Researcher: The target is a Bacillaceae membrane fusion protein with a biotin-lipoyl-like domain: MYFDVVLSPFYGEIERVSIKGESRIYEWEPLFTIKTADGMVKTIQTGISGEIQSLEVQEGDQVIPGMVLAYVKEDLFATGTE

The starting antibody Fv, numbered sequentially along each chain, is: VH: QVQLQESGPGLVKPSETLSLTCTVSGGSFSFRYNSAGWIRQPPGKGLEWIGSIINGEYTFYNPSLKSRVTISVDTSKNQFSLKMNSMTAADTAVYYCARYANGDPDDEVGGRFFYTYYWGQGTLVTVSS VL: QSALTQPPSVSGAPGQRVAISCTGSSAFTEYGPPVHWYQQLPRTAPKLLIYGNNKRPSGVPDRFSGSQSGTSASLVITGLQPEDEADYFCQSLDVNISSLVFGTGTKVTVL

Co-folded model of the target and the binder:
């Protein structure tokens, strides 16, 4: 069985983790911020709602594109499939 | 089991554009939850990453190739493609498509760092007049 | 940009231990880019052997192990077998150019 994943789209460093392990997330809730090499801070959001199965990163971690930030069990009632 | 199949011409003339397609079949696959990419290997030499497409949306390219490479997806056909302009003899290589696993708790592999899990058989592309 | 540096070849007799180094321009650290390893048998596509520095996917024997320390990563093969004769490549991220890079490759010969 696949879990849904929240991926980093950027190279950078995790600045803030706004979620906790084994907690709920809601569509478009801010989940993480990533500070990129140019000094910009990028907010990570997703259209997925559900429960965090595991949180894979902490503040200060270096991230790259395609890196898993969290595993999520998606709600059956989520709008739209992606 | 997920399978990858490269298709496209085996011969390209100098200065022309290479166009390759990778078809993903077998099992459950979604570009939404996967990364896909292209790697090449000149005969008798090492591997060179060309570029990747993440979540079917974000493209990242090898800086030395970026000016002439485009990777795109066709989600309705479970296909992704490589276009490489201005081919030269130095571009002669076996071209592999590959899928980067995001971690699959049921299949064996998890973690926060991406890697390649499934590779196509490769297709030789020769650049010759 | 540069590739990760590997020895061109290593060899060992059946049953022996061989190690392959992989060195990059940046220090490999606990929080830095991971190192992955691929095995490429003659005339075949590469196969993932080790990911995330030291993890084995299902189906890879435990005689293959990976580690990372300082500026270097290592793949170790214990109990070397004839079928291990192949090319081995490391892969990581070069953070200075934001590029995935492969190692130069190591041919393992089983004597």
């Amino acid at each position: 069985m696949y879990f849904d994943v929240v991926l980093s789209p950027f190279y950078g460093e995790i600045e803030r983790v706004s979620i906790k392990g084994e907690s709920r997330i809601y569509e478009w809730e801010p989940l993480f911020t990533i500070k990129t090499a140019d000094g910009m801070v990028k907010t990570i959001q997703t259209g997925i709602s559900g429960e965090i199965q595991s949180l894979e990163v902490q503040e200060g971690d270096q991230v790259i594109p395609g890196m898993v930030l969290a595993y999520v069990k998606e709600d059956l009632f989520a709008t739209g499939t992606e | 089991q997920v399978q990858l199949q490269e298709s496209g011409p085996g011969l390209v003339k100098p200065s022309e554009t290479l166009s390759l397609t990778c078809t993903v079949s077998g099992g459950s696959f979604s570009f939404r939850y996967n990364s896909a990419g292209w790697i090449r290997q000149p005969p008798g030499k090492g591997l060179e990453w060309i570029g990747s497409i993440i979540n079917g949306e974000y493209t990242f390219y090898n800086p030395s190739l970026k000016s002439r490479v485009t990777i795109s997806v066709d989600t309705s056909k479970n296909q992704f493609s490589l276009k490489m302009n201005s081919m030269t003899a130095a571009d002669t290589a076996v071209y592999y498509c590959a899928r980067y696993a995001n971690g699959d708790p049921d299949d064996e592999v998890g973690g926060r760092f991406f890697y390649t899990y499934y590779w196509g058989q490769g297709t030789l592309v020769t650049v010759s007049s | 940009q540069s590739a990760l540096t590997q020895p061109p070849s290593v060899s060992g007799a059946p049953g022996q231990r061989v190690a392959i180094s992989c060195t990059g321009s940046s220090a490999f650290t606990e929080y830095g880019p991971p190192v992955h390893w691929y095995q490429q048998l003659p005339r075949t596509a590469p196969k993932l052997l080790i990911y995330g520095n030291n993890k084995r996917p299902s189906g890879v024997p435990d005689r293959f192990s990976g580690s990372q320390s300082g500026t270097s990563a290592s793949l170790v093969i214990t109990g070397l077998q004839p079928e291990d004769e192949a090319d081995y490549f490391c892969q990581s991220l070069d953070v200075n150019i934001s590029s995935l890079v492969f190692g130069t490759g190591t041919k393992v010969t089983v004597l």

How does it sit?

Modeller: Heavy-chain CDR-H2 covers target Leu7, Pro9, Pro65 and Gly66. CDR-H3 runs along target Gly66 to Val68, CDR-H1 reaches Asp4 and Thr46, and light-chain Leu93 meets target Ile64. These structures and all the binding effects, however plausible, are computed rather than measured.

Researcher: Heavy-chain Ile54 rests on target Gly66, and heavy-chain Gly110 grazes target Tyr71. In the model, does p.Ile54Ser/p.Gly110Ile tighten or loosen the complex?

Modeller: It loosens it, leaving no reliable pose. Lost nonpolar contact or lost loop flexibility could be responsible.

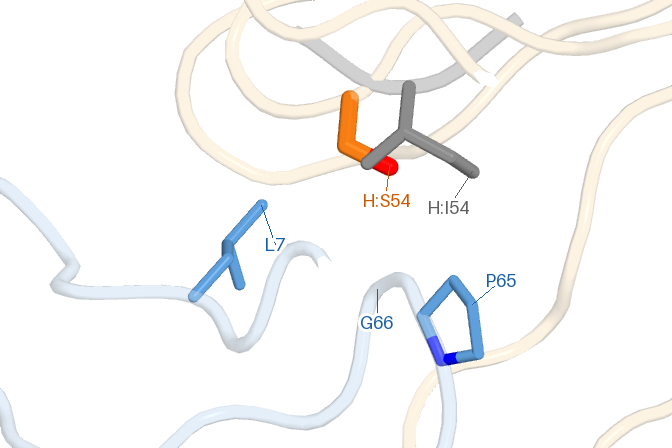
Heavy-chain p.Ile54Ser by target Leu7, Pro65 and Gly66, with the old side chain gray, the new orange and the target blue. Here and below, any dashes link polar atoms that lie close in one sampled model; the description keeps to bonds found in a majority of the models.

Researcher: Heavy-chain Phe60 touches target Pro65. Heavy-chain Arg112 salt-bridges target Asp61, contacts Met67 and hydrogen-bonds to the Glu56 and Val68 backbones. After p.Phe60Tyr/p.Arg112Lys, is binding more or less avid?

Modeller: More avid, the model suggests, so this becomes the incumbent. The pose shifts. Tyr60 hydrogen-bonds to the target's Pro9 backbone and adds contact with Tyr11, while Lys112 keeps both backbone bonds without the salt bridge. The new hydroxyl may help, but neither mutation is isolated.

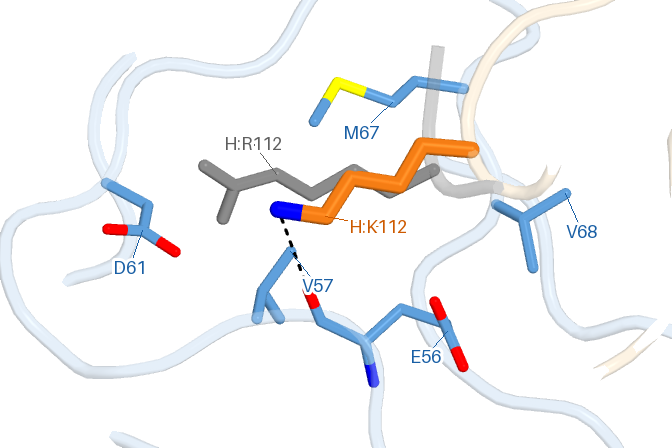
Heavy-chain p.Arg112Lys by target Glu56, Asp61, Met67 and Val68.

Researcher: Heavy-chain Ile54 now covers target Pro65 and Gly66, and heavy-chain Tyr58 covers target Pro9 and Phe10. What does p.Ile54Val/p.Tyr58Phe do to the complex's strength?

Modeller: It greatly weakens the predicted complex, and the pose is uncertain. Removing either a methylene or a hydroxyl might disturb CDR-H2's fit.

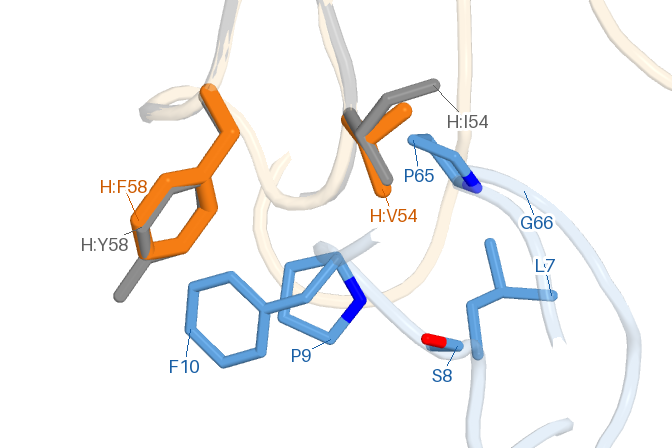
Heavy-chain p.Ile54Val/p.Tyr58Phe by target Pro9, Phe10, Pro65 and Gly66.

Researcher: Heavy-chain Asn34 skims target Leu7. Does p.Asn34Phe tighten or loosen things?

Modeller: It loosens the modelled complex. Phe34 only brushes target Asp4, and the pose shifts, taking heavy-chain Ile54 off target Pro65 and Gly66. The ring may be too bulky.

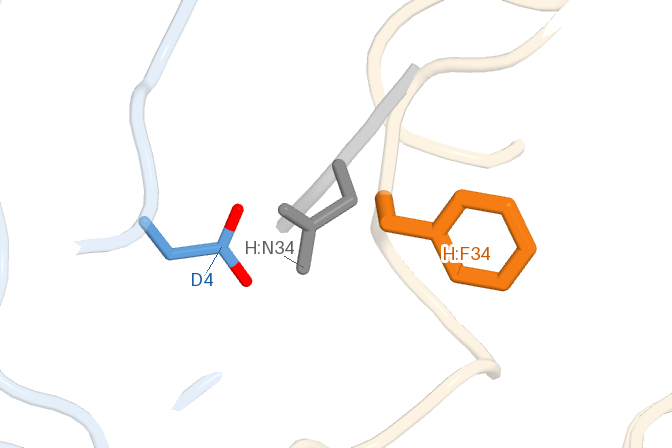
Heavy-chain p.Asn34Phe by target Asp4, with the old binder overlaid on the new pose.

Researcher: Heavy-chain Asp104 grazes target Tyr71, while heavy-chain Lys112 engages target Glu56, Met67 and Val68. Is binding more or less avid after p.Asp104Met/p.Lys112Met?

Modeller: Much less, by prediction, with no dependable pose. Methionine cannot replace lysine's side-chain hydrogen bond, though either mutation could be responsible.

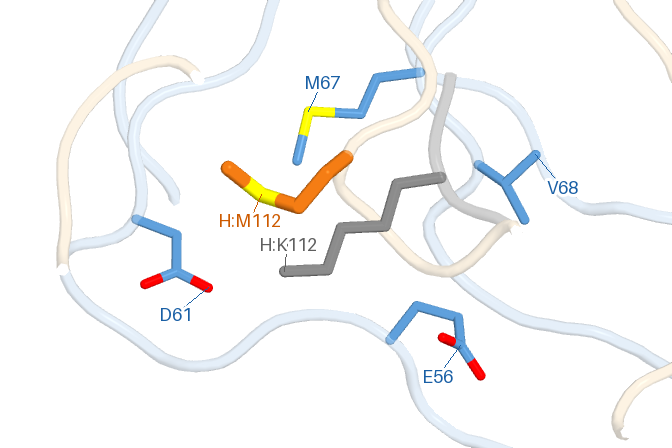
Heavy-chain p.Lys112Met by target Glu56, Met67 and Val68.

Researcher: Heavy-chain Ile54 lies on target Pro65 and Gly66, and the backbone of heavy-chain Gly103 hydrogen-bonds to target Tyr71. What does p.Ile54Val/p.Gly103Val do?

Modeller: It sharply weakens predicted binding, and no pose is convincing. Valine may underfill position 54 or crowd the loop at 103.

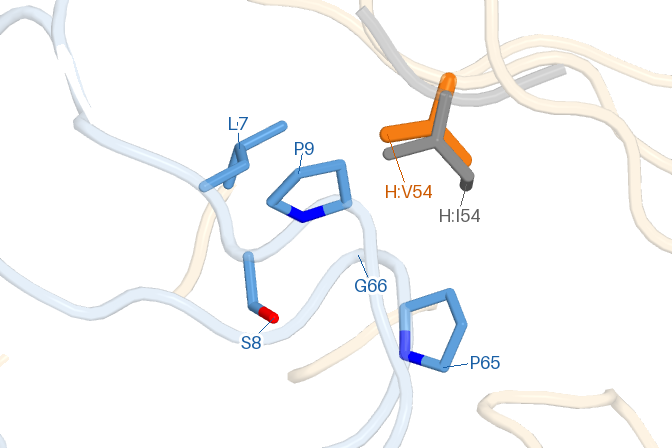
Heavy-chain p.Ile54Val, overlaid on the earlier pose, by target Pro9, Pro65 and Gly66.

Researcher: Heavy-chain Phe114 sits against target Gly66. Does p.Phe114Pro tighten or loosen the complex?

Modeller: It tightens the modelled complex greatly and becomes the incumbent. Pro114 keeps that contact. Heavy-chain Asn102 gains a hydrogen bond to the target's Gly66 backbone and heavy-chain Phe113 regains target Met67, although bonds to target Tyr71 and Tyr11 are lost. Proline plausibly holds CDR-H3 in a suitable shape.

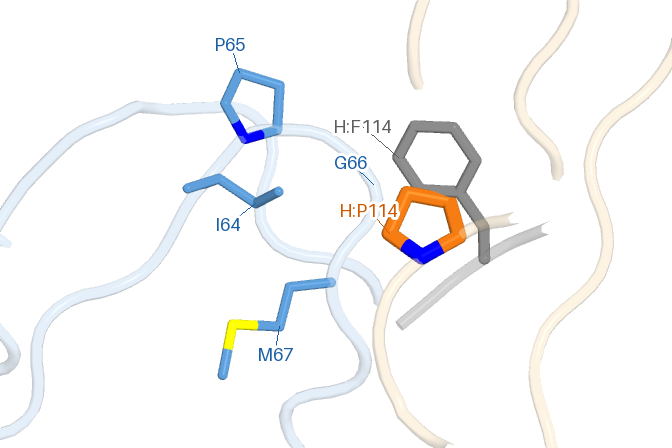
Heavy-chain p.Phe114Pro by target Pro65, Gly66 and Met67.

Researcher: Heavy-chain Val109 has no lasting contact, and light-chain Ser99 brushes target Tyr11. More or less avid after p.Val109Pro/p.Ser99Ala?

Modeller: Apparently neither; predicted binding is about the same, so the incumbent stays. Pro109 meets target Phe3 and Tyr71, and Ala99 still brushes Tyr11. Extra contact need not bring a gain.

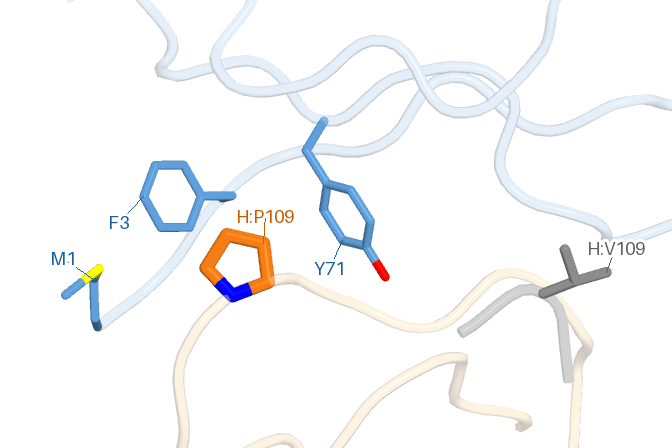
Heavy-chain p.Val109Pro by target Phe3 and Tyr71, with the old binder overlaid on the new pose.

Researcher: What does heavy-chain p.Ile54Leu do, at the position covering target Pro65 and Gly66?

Modeller: It weakens the computed complex severely. Leu54 only skims target Ser8, Pro9 and Gly66, and heavy-chain Tyr60 loses target Tyr11. Leucine matches isoleucine in size but branches farther out, so shape probably matters.

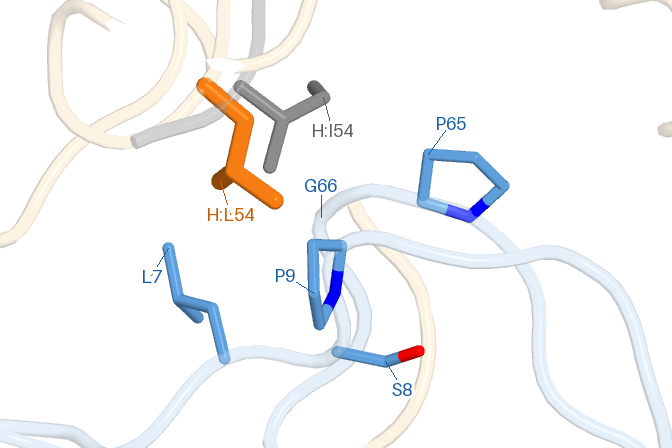
Heavy-chain p.Ile54Leu by target Ser8, Pro9, Pro65 and Gly66.

Researcher: Heavy-chain Tyr60 bonds to the target's Pro9 backbone and touches Tyr11 and Pro65. Heavy-chain Phe113 covers target Ile64 and Met67. Does p.Tyr60Phe/p.Phe113Gln tighten or loosen the complex?

Modeller: It loosens it greatly in the model, leaving no trustworthy pose. A hydrogen-bonding hydroxyl and a hydrophobic ring disappear together, so their costs cannot be separated.

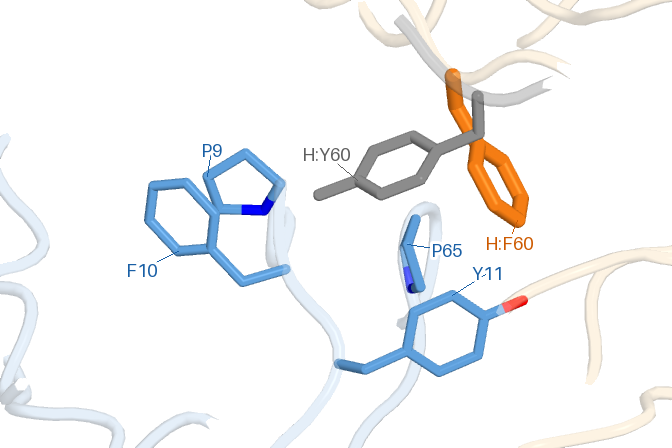
Heavy-chain p.Tyr60Phe by target Pro9, Tyr11 and Pro65.

Researcher: Light-chain Leu93 touches target Ile64, and light-chain Ser98 lies against target Tyr11, bonding through its own backbone. More or less avid after p.Leu93Gln/p.Ser98His?

Modeller: Predicted binding looks unchanged, and the incumbent stays. Gln93 keeps target Ile64 and adds a hydrogen bond to Tyr11, while His98 preserves serine's contacts. The new bond may merely repay the cost of displacing water.

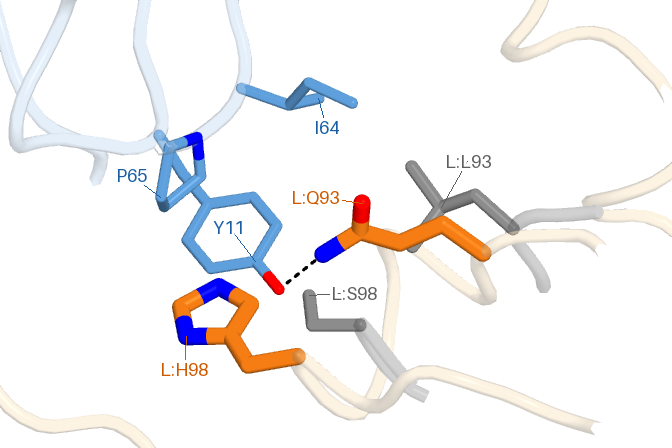
Light-chain p.Leu93Gln/p.Ser98His by target Tyr11 and Ile64.

Researcher: Heavy-chain Lys112 contacts target Met67 and bonds to the Glu56 and Val68 backbones. What does p.Lys112Ser do?

Modeller: It weakens predicted binding. Ser112 retains only the backbone pairing with target Val68, and is probably too short to reach the other two.

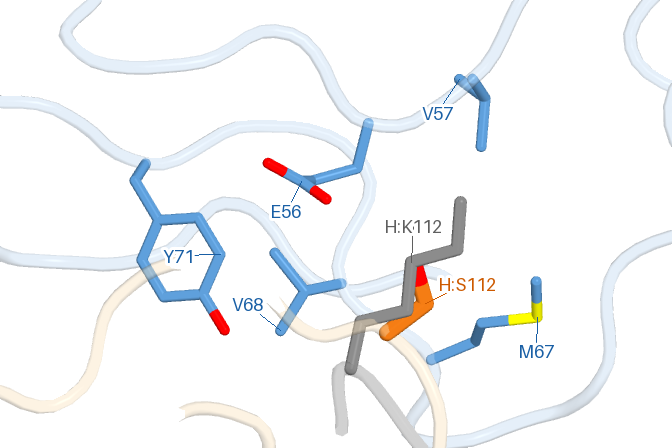
Heavy-chain p.Lys112Ser by target Glu56, Met67 and Val68.

Researcher: Heavy-chain Tyr33 leans on target Ile48, and light-chain Ser98 touches and bonds to target Tyr11. Does p.Tyr33Ser/p.Ser98Gly tighten or loosen the complex?

Modeller: It loosens the modelled complex. Ser33 merely grazes target Asp4, Val5 and Leu7, and Gly98 keeps only the backbone bond. Both give up packing, so either could contribute.

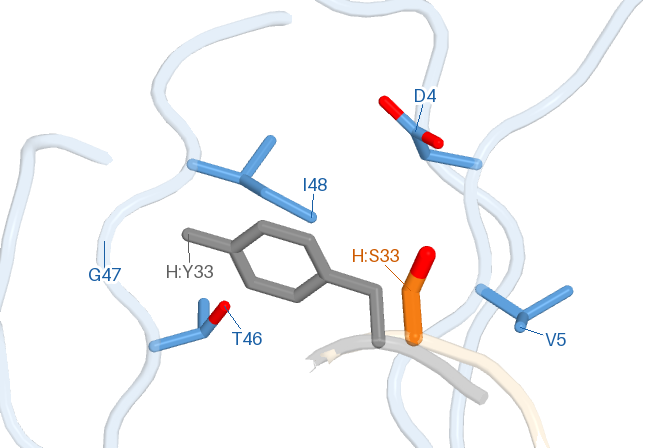
Heavy-chain p.Tyr33Ser by target Asp4, Val5 and Ile48.

Researcher: Heavy-chain Ile54 covers target Pro65 and Gly66, and light-chain Ser99 skims target Tyr11. More or less avid after p.Ile54Leu/p.Ser99Ala?

Modeller: Far less, the model suggests. Leu54 contacts target Pro9 and Pro65 but no longer packs against Gly66, while Ala99 still skims Tyr11. Leucine is the likely cause, since it does similar harm alone.

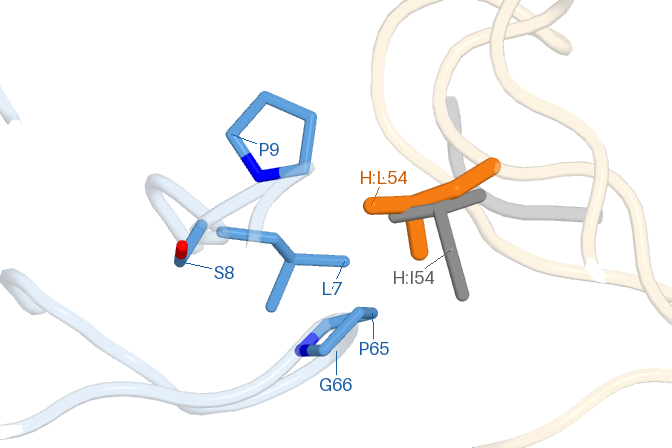
Heavy-chain p.Ile54Leu by target Pro9, Pro65 and Gly66.

Researcher: Light-chain Val95 has no consistent contact, and light-chain Ser98 has its packing and backbone bond with target Tyr11. What does p.Val95Ile/p.Ser98Glu do?

Modeller: It strengthens the predicted complex and becomes the incumbent. Both new residues lie against target Tyr11, though the backbone bond goes. Fuller coverage of that ring may explain the gain, but neither mutation is isolated.

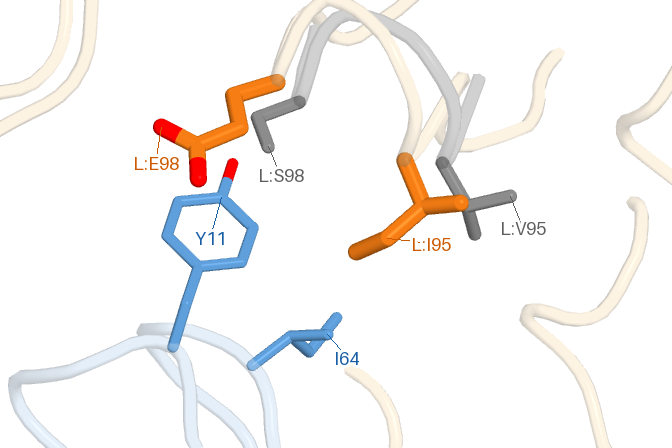
Light-chain p.Val95Ile/p.Ser98Glu by target Tyr11 and Ile64.

Researcher: Which design is best overall?

Modeller: That last one, with a confidently modelled interface and much stronger predicted binding than the start. It carries heavy-chain p.Phe60Tyr/p.Arg112Lys/p.Phe114Pro and light-chain p.Val95Ile/p.Ser98Glu: VH: QVQLQESGPGLVKPSETLSLTCTVSGGSFSFRYNSAGWIRQPPGKGLEWIGSIINGEYTYYNPSLKSRVTISVDTSKNQFSLKMNSMTAADTAVYYCARYANGDPDDEVGGKFPYTYYWGQGTLVTVSS VL: QSALTQPPSVSGAPGQRVAISCTGSSAFTEYGPPVHWYQQLPRTAPKLLIYGNNKRPSGVPDRFSGSQSGTSASLVITGLQPEDEADYFCQSLDINIESLVFGTGTKVTVL

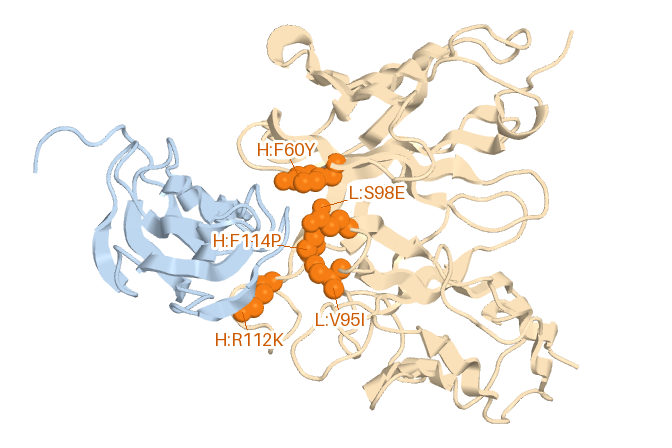
The final complex, with the target pale blue, the binder pale orange and mutated side chains as orange spheres.

Researcher: What does this target want from a binder?

Modeller: The predictions favor close nonpolar coverage of target Ile64 to Met67, plus hydrogen bonds to exposed target backbone. On the heavy chain, that means isoleucine at 54, an aromatic at 113 and proline at 114, with Tyr60 bonding to target Pro9, Asn102 to Gly66, and a long hydrogen-bond donor such as Lys112 to Glu56. Heavy-chain Tyr33 and Tyr58 cover target Ile48 and Phe10, while light-chain Ile95 and Glu98 cover target Tyr11.

On the heavy chain, the predictions argue against a bulky ring at 34, a short side chain at 112, and replacing Ile54, even with leucine.